User: What kind of surface does this nanobody cover on its target, an SLH domain-containing protein from Paenibacillus?

Target: MTGYPDETFKPGNTVTRAEFSLMLMNALKSTDAGAELIFTDTAWIGDWAKKAVSQAVQAGIIQGYQDGSFRPNAKMTRAEMAAMIANALELSAKDIPATSFSDDKAIPDWAKSSIEALKELGIVKGIGADEFNPSAQTTRAEAVNVLMNMLGLSK

Starting nanobody: QVQLQESGGGLVQAGGSLRLSCATSTHTFSYYNMAWFRQAPGKEREFVAVLITRDGRTDYANSVKNRFTISRDNAKNTVYLQMNSLKPEDTAVYYCAATLGRIVSRSPNGYYNWGQGTQVTVSS

Modelled complex:
Amino acid sequence: MTGYPDETFKPGNTVTRAEFSLMLMNALKSTDAGAELIFTDTAWIGDWAKKAVSQAVQAGIIQGYQDGSFRPNAKMTRAEMAAMIANALELSAKDIPATSFSDDKAIPDWAKSSIEALKELGIVKGIGADEFNPSAQTTRAEAVNVLMNMLGLSK
Amino acid sequence: QVQLQESGGGLVQAGGSLRLSCATSTHTFSYYNMAWFRQAPGKEREFVAVLITRDGRTDYANSVKNRFTISRDNAKNTVYLQMNSLKPEDTAVYYCAATLGRIVSRSPNGYYNWGQGTQVTVSS
Repeated sequence: MTGYPDETFKPGNTVTRAEFSLMLMNALKSTDAGAELIFTDTAWIGDWAKKAVSQAVQAGIIQGYQDGSFRPNAKMTRAEMAAMIANALELSAKDIPATSFSDDKAIPDWAKSSIEALKELGIVKGIGADEFNPSAQTTRAEAVNVLMNMLGLSK
Repeated sequence: QVQLQESGGGLVQAGGSLRLSCATSTHTFSYYNMAWFRQAPGKEREFVAVLITRDGRTDYANSVKNRFTISRDNAKNTVYLQMNSLKPEDTAVYYCAATLGRIVSRSPNGYYNWGQGTQVTVSS
């Protein structure tokens, strides 16, 4: 749990893209050298996260936005978290027209296969009323729980 | 996670063949890299073969290369180990193992899900 000044861990706080990248790459125990970062906003990626982001880029887990940015301080949505985890696990999920969540129509098409595969694997779960809630911002506690599920450590 | 059940072991004469099966009831089978390991009495568990789900690539221990073939049938949620030209030194308990994604290793420590094992005995 590395962080900024005022380094208290706050499980209810939302996770940024840079923070989740660090959490994910630490969970994977990556030893990759990492790709040179060429995002338009590379200078805004804190030194504490640059290695993890570079490793995630090298592994194809993160590609950046169409405008060339990474957006290190943007808040992670649950759909984005699912897609990054599915990429990290190299899941070869088929395109699917619908997930099994009750709010499937709110789930963007680009995330459906990732979300359903992770549900089937027990890595992600619904929030209640069998909903996924794809646009909700991910809390630190949720991110830790999902990563522990990914590693098979929560049971 | 995934529960794995091996079958097809038994007693066979040297030079013979056996096909081991490893099955699961869960439809998540196709997400996993599947491997076979074996453990002879008094020895550590050793790598035999792996099949990578992403691209279908296989890898084999040198001691079994060209004699053993790993394959899978996703419709039946089953991975197979075809063992030909068996030798007494192939005698061991054979274990099926599964792992996700980037955790693909010749080491047992890279695998989170294991079967109970099936005995293969090759007589001379």

Advisor: It covers a patch of helices and adjoining loops, where leucines and alanines lie beside negatively charged glutamates. The binder's CDR1 rests on target Glu120 and Leu121, CDR2 reaches Glu90, and CDR3 lies around Ala88, Leu89 and Glu90. Numbering runs sequentially along each chain, without an antibody scheme. All the structures and binding effects discussed here are computed, not measured.

User: What does I52R/R54K do in the first trial?

Advisor: I52R/R54K is predicted to improve binding, and it becomes the running best. In CDR2, Ile52 has no stable contact with the target, whereas Arg52 forms a salt bridge with target Glu90. Lys54 keeps the packing and salt bridge that Arg54 makes with that glutamate. The added positive charge plausibly helps, but neither edit can be credited alone.

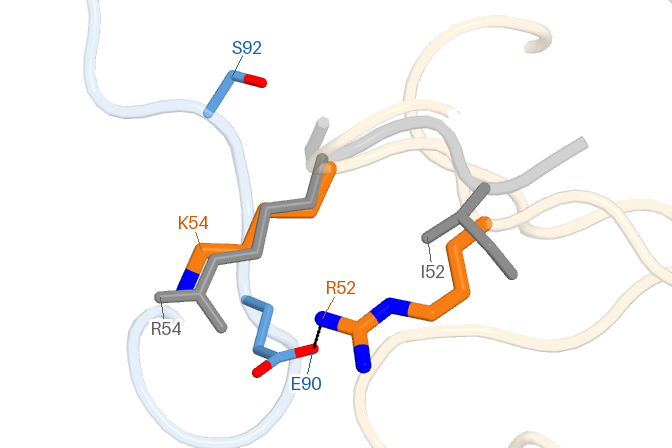
I52R/R54K beside target Glu90 and Ser92, with old side chains in gray, new ones in orange and target residues in blue. Throughout, dashed lines are the polar contacts of just the one model drawn; the discussion ignores those that don't recur across predictions.

User: What about Y31I in CDR1?

Advisor: Y31I is predicted to boost binding greatly and is carried forward. Tyr31 lies against target Leu91, Ala117 and Leu121 and hydrogen-bonds to Glu120. Ile31 keeps only Leu121, and the pose shifts. Binder Thr28 leaves target Glu120 and Leu121, binder Tyr32 trades Leu121 for a hydrogen bond to the Met150 backbone, and framework Val2 pairs backbone to backbone with target Gly152. The smaller side chain may let the whole binder settle more favorably.

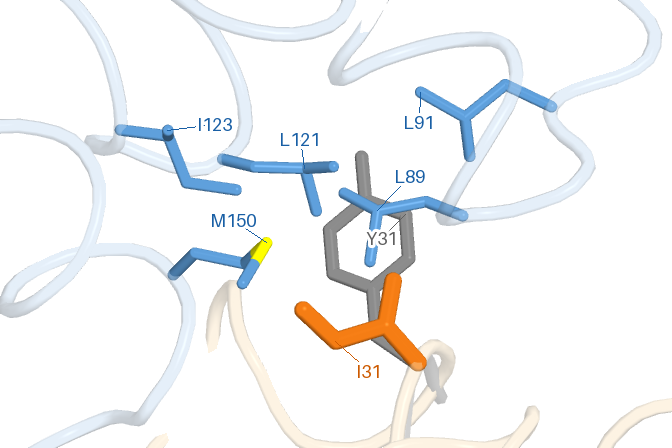
Y31I with target Leu89, Leu91, Leu121, Ile123 and Met150, the old binder overlaid on the new pose.

User: How does Y112F fare in CDR3?

Advisor: With Y112F, predicted binding is sharply reduced relative to the running best. Tyr112 hydrogen-bonds to the backbone of target Ala27 and packs against Lys29, Leu151 and Leu153. Phenylalanine, lacking the hydroxyl, holds only Lys29 and Leu151. Binder Tyr32 also loses its bonds to the target backbone, despite gains elsewhere, so the hydroxyl may help position this whole region.

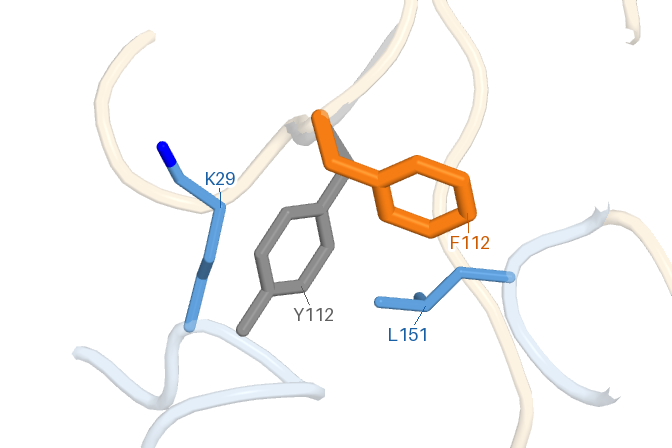
Y112F with target Lys29 and Leu151, the old binder overlaid on the new pose.

User: And L100A, in the same loop?

Advisor: L100A is computed to be strongly unfavorable. Alanine still touches target Met150 and Leu151, as leucine does, but probably fills this hydrophobic space less completely. Neighboring contacts rearrange too, with binder Tyr32 and Arg102 losing their hydrogen bonds to the backbones of target Met150 and Ala88, respectively.

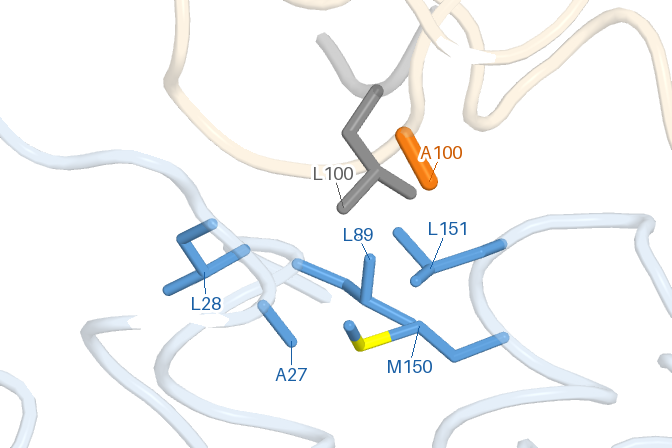
L100A among target Leu28, Leu89, Met150 and Leu151.

User: What happens with Y112W?

Advisor: Y112W is predicted to impair binding severely. Tryptophan stays against target Lys29 and Leu151 but gives up the Ala27 hydrogen bond and the Leu153 contact, while binder Arg102 leaves target Ile61. The larger ring can donate a hydrogen bond, though apparently not from where tyrosine places its hydroxyl.

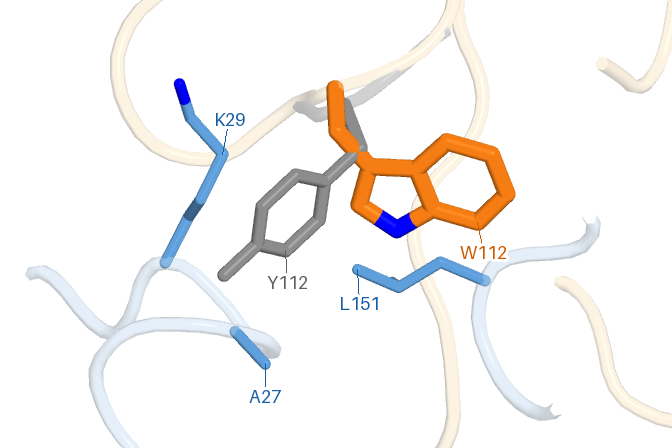
Y112W with target Ala27, Lys29 and Leu151, the old binder overlaid on the new pose.

User: How does L100I compare with the running best?

Advisor: L100I leaves predicted binding essentially unchanged, so Leu100 stays. Isoleucine keeps target Met150 and Leu151 and also reaches Leu28 and Leu89. Elsewhere, binder Thr28 meets target Leu121, while binder Arg102 loses its salt bridge to Glu90. Together with the alanine result, this suggests that hydrophobic bulk matters more here than the exact branching.

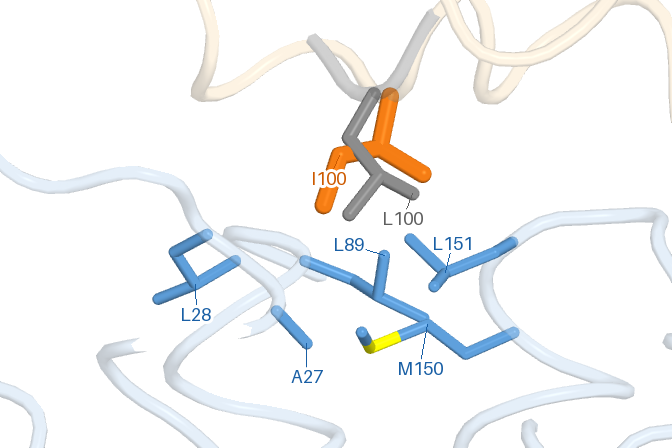
L100I among target Leu28, Leu89, Met150 and Leu151.

User: What comes of Y32S/G110L?

Advisor: Y32S/G110L is predicted to diminish binding greatly. In the running best, Tyr32 in CDR1 bonds to the backbones of target Met150 and Gly152 and leans on Leu151, while Gly110 in CDR3 only grazes target Lys29. The variant cannot be placed reliably. Serine may be too short, or leucine may crowd the loop, but this trial cannot separate them.

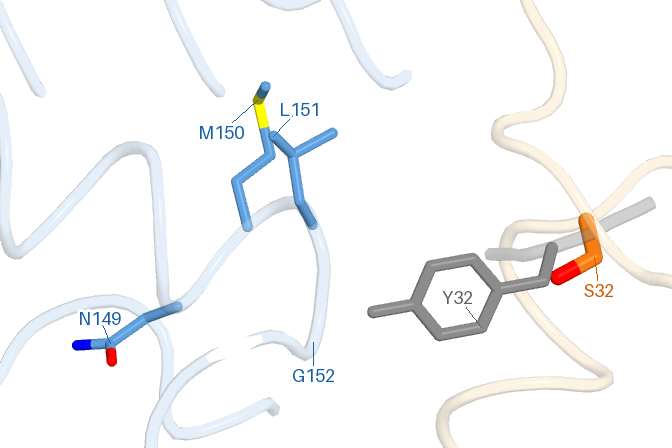
Y32S beside target Asn149, Met150, Leu151 and Gly152.

User: And K54R, which restores the starting residue?

Advisor: Predicted binding is much reduced by K54R. Binder Lys54 rests against target Glu90, and the arginine variant has no dependable pose. Both residues are positive, and arginine pairs with Glu90 in the starting design, so the contacts do not explain this. The preference may depend on the edits now present at binder positions 31 and 52.

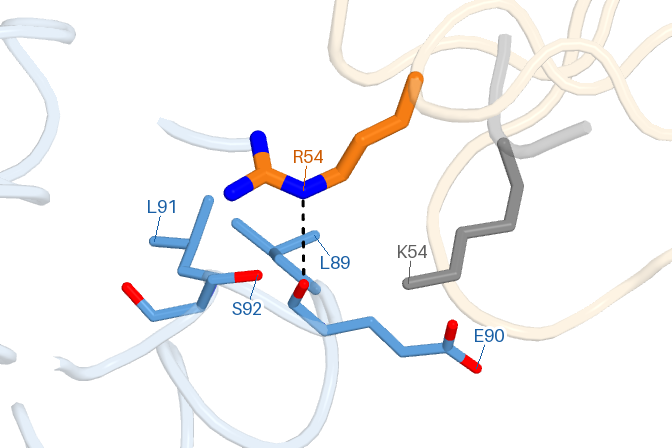
K54R near target Leu89, Glu90, Leu91 and Ser92.

User: What does S30P do in CDR1?

Advisor: S30P is computed to be highly unfavorable. Ser30 merely brushes target Leu121, and the variant's placement is uncertain. With so little direct contact at stake, a likelier cause is that proline restricts the backbone and disturbs the binder's neighboring Ile31 and Tyr32.

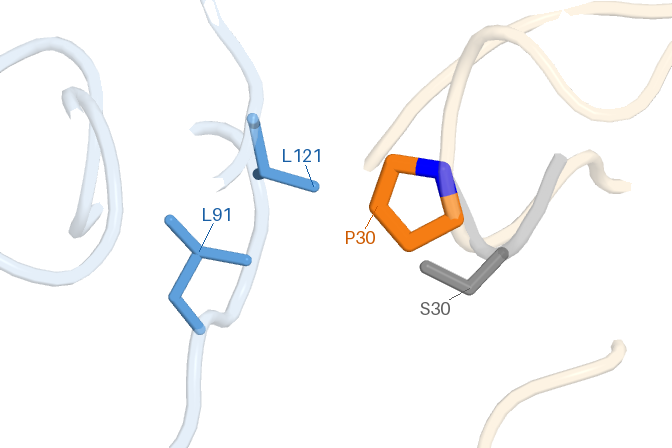
S30P near target Leu91 and Leu121.

User: What is the effect of Y112D?

Advisor: Y112D is predicted to impair binding heavily, and no trustworthy pose emerges. Tyrosine spans the target's Ala27 backbone, Lys29, Leu151 and Leu153. Aspartate could in principle attract the lysine, but a short, charged side chain probably suits the neighboring leucines poorly.

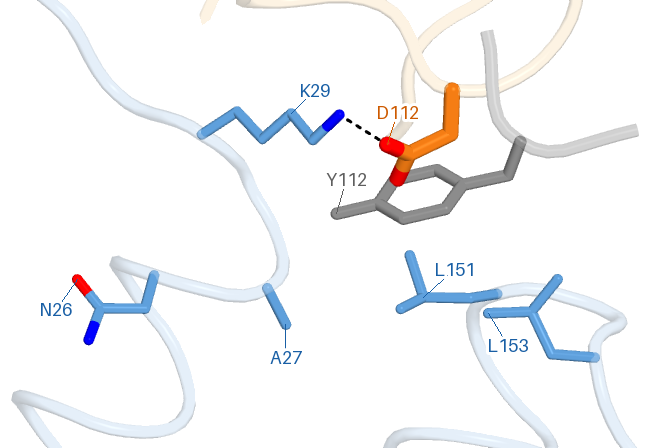
Y112D with target Ala27, Lys29, Leu151 and Leu153.

User: And Y112N?

Advisor: For Y112N, predicted binding is greatly reduced. Asparagine preserves the hydrogen bond to target Ala27 and the Lys29 contact but loses Leu151 and Leu153. Among other changes, binder Gln1 replaces Val2 at target Gly152, and binder Tyr32 loses its Met150 bond. The Ala27 bond thus seems insufficient without the ring's packing.

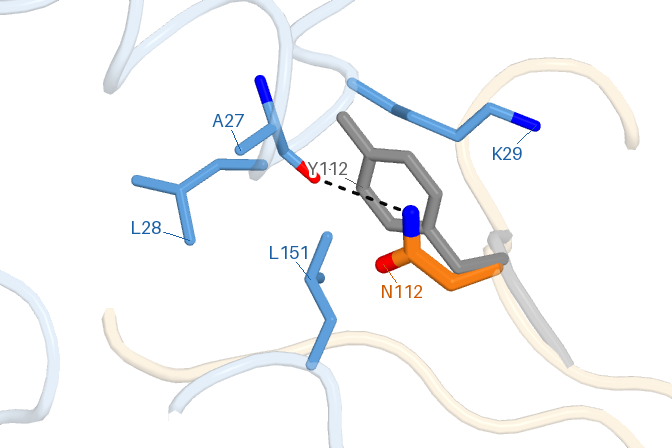
Y112N with target Ala27, Leu28, Lys29 and Leu151, the old binder overlaid on the new pose.

User: How does G101I fare in CDR3?

Advisor: G101I is predicted to improve binding, and it joins the running best. Gly101 has no consistent target contact at this stage, whereas isoleucine packs against target Leu89. Next door, binder Leu100 gains target Leu28. Covering more of this hydrophobic surface is a plausible source of the benefit.

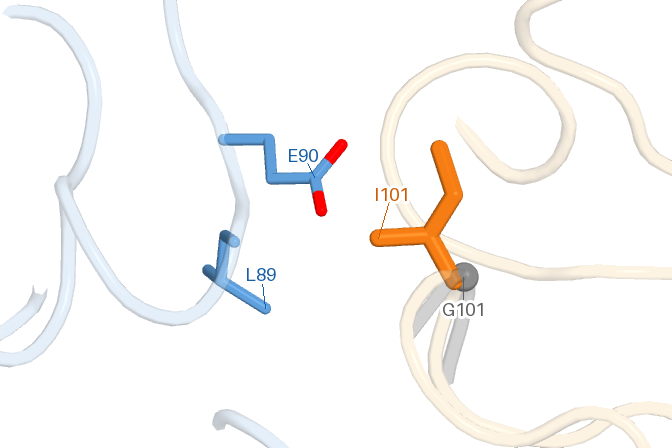
G101I beside target Leu89 and Glu90.

User: What about N109Q, further along that loop?

Advisor: Predicted binding is about the same with N109Q, and the edit is not kept. Asparagine and glutamine both hydrogen-bond to target Lys29 through their own backbone, which probably explains why lengthening the side chain matters little.

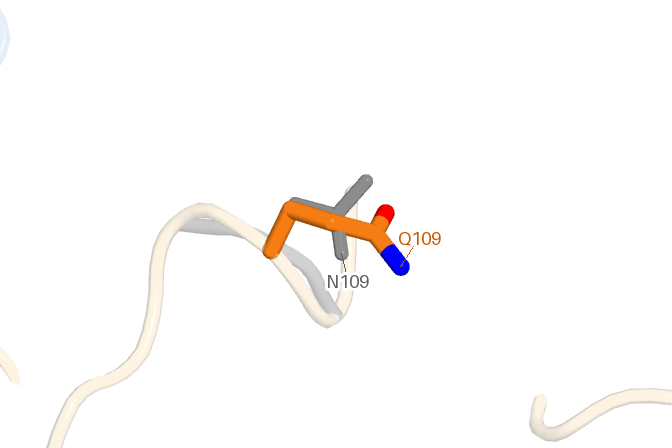
N109Q, with no target residue near enough to be drawn.

User: What happens with I103Y?

Advisor: I103Y is predicted to diminish binding sharply. Ile103 in CDR3 sits against target Leu28 and Lys29, while tyrosine makes only glancing contact with Leu28. Binder Arg102 loses its own Leu28 contact as well. The long, flat ring appears to fit this spot less well than a compact, branched side chain.

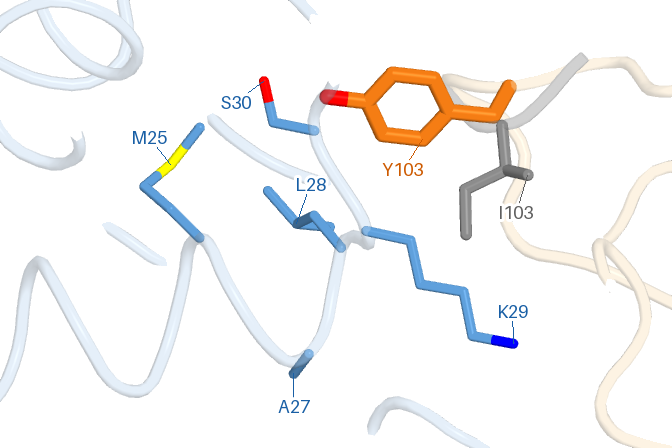
I103Y near target Met25, Ala27, Leu28, Lys29 and Ser30.

User: How does Y112M do?

Advisor: Y112M is computed to be very unfavorable. In the running best, Tyr112 bonds to the target's Ala27 backbone and contacts Lys29 and Leu151. Methionine retains only Leu151, and binder Arg102 comes away from target Leu28. A flexible hydrophobic chain seems to do only part of tyrosine's job.

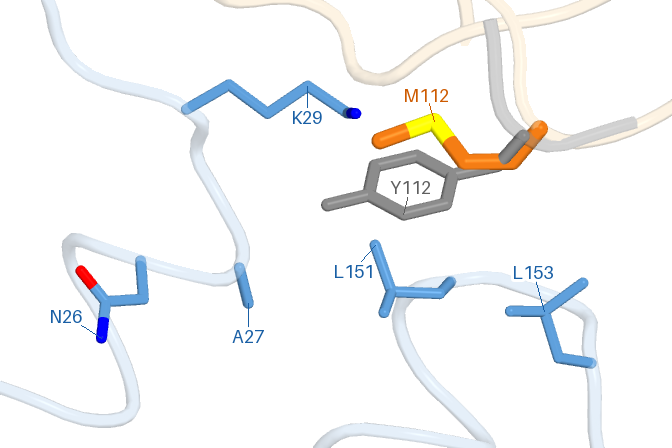
Y112M with target Ala27, Lys29, Leu151 and Leu153.

User: And R102E in CDR3?

Advisor: R102E is predicted to impair binding greatly. Arg102 packs against target Leu28, Ile61, Ala88 and Glu90, hydrogen-bonds to the backbones of Ala59, Asn87 and Ala88, and forms a salt bridge with Glu90. The variant has no reliable pose. Glutamate cannot donate those hydrogen bonds and would likely repel Glu90.

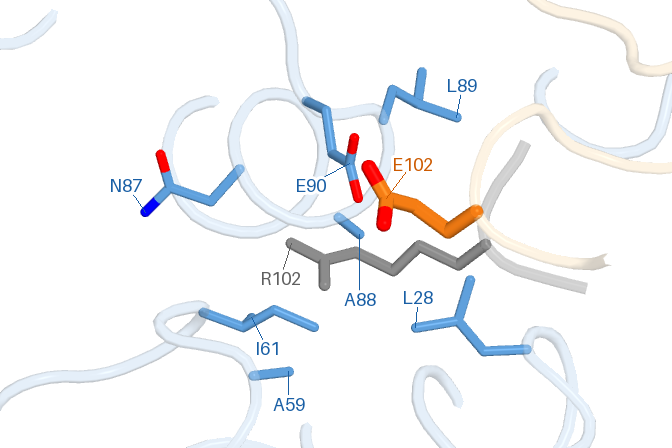
R102E overlaid on the earlier pose, with target Leu28, Ala59, Ile61, Asn87, Ala88 and Glu90.

User: What does Y32D do?

Advisor: Y32D leaves predicted binding much reduced. Binder Tyr32 bonds to the backbones of target Met150 and Gly152 while covering Leu151, and where the variant sits is unclear. Aspartate offers neither the ring nor a hydrogen-bond donor, so it probably cannot replace either interaction.

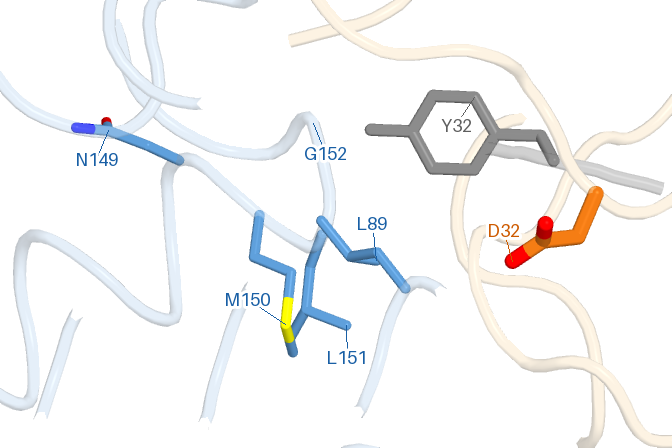
Y32D overlaid on the earlier pose, with target Leu89, Asn149, Met150, Leu151 and Gly152.

User: How about N109T?

Advisor: With N109T, predicted binding is effectively unchanged, so Asn109 stays. Threonine makes the same backbone hydrogen bond to target Lys29, again suggesting that the side chain is secondary. Binder Ile31 loses contact with target Leu121 at no evident net cost.

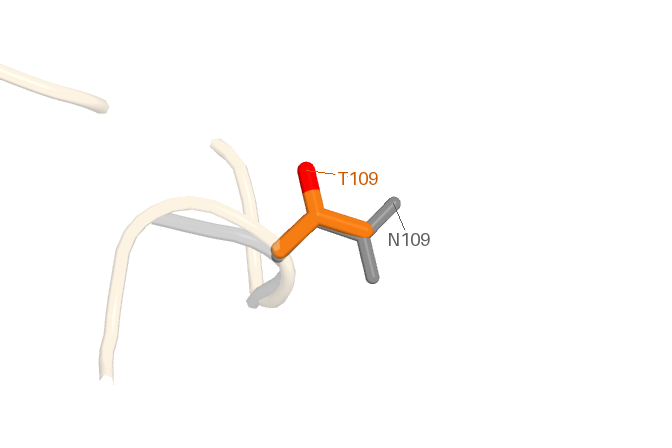
N109T, with no target residue close enough to show.

User: Which design is best overall?

Advisor: The design carrying Y31I/I52R/R54K/G101I, whose predicted binding is greatly improved over the start and whose interface is modelled with confidence.

Final nanobody: QVQLQESGGGLVQAGGSLRLSCATSTHTFSIYNMAWFRQAPGKEREFVAVLRTKDGRTDYANSVKNRFTISRDNAKNTVYLQMNSLKPEDTAVYYCAATLIRIVSRSPNGYYNWGQGTQVTVSS

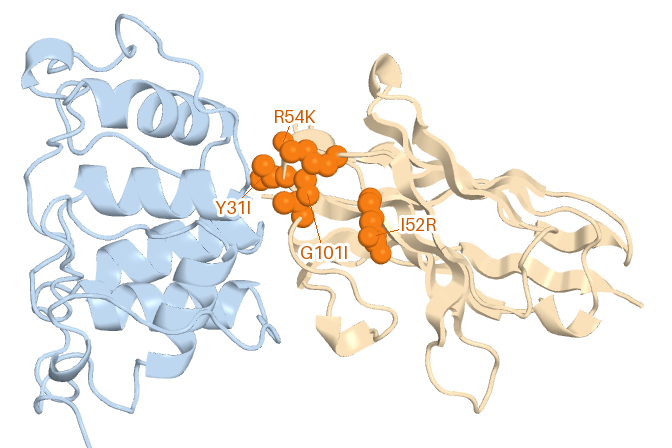
The whole final complex, with the target in pale blue, the binder in pale orange and side chains that differ from the start as orange spheres.

User: What does this target want from a binder?

Advisor: The predictions favor aliphatic side chains on the target's hydrophobic surface: binder Ile31 on Leu89 and Leu121, leucine or isoleucine at 100 on Leu28, Met150 and Leu151, Ile101 on Leu89, and Ile103 on Leu28 and Lys29.

They also favor side chains that pack while hydrogen-bonding to the target's backbone. Binder Tyr32 does this around Met150 and Gly152, Tyr112 around Ala27, and Arg102 around Ala59, Asn87 and Ala88. Positive charge appears to suit target Glu90, which pairs with binder Arg102 and offers its backbone to Lys54. Binder Arg52 has no steady contact in the final model, so its role is uncertain.

Binder position 109 tolerates glutamine or threonine. The edits to avoid, according to the predictions, are shrinking Leu100 to alanine, putting tyrosine at 103 or proline at 30, returning to arginine at 54 in this setting, the Y32S/G110L pair, and acidic residues at 32, 102 or 112. At 112, no replacement tried matches tyrosine, which seems to be needed for both its ring and its hydroxyl.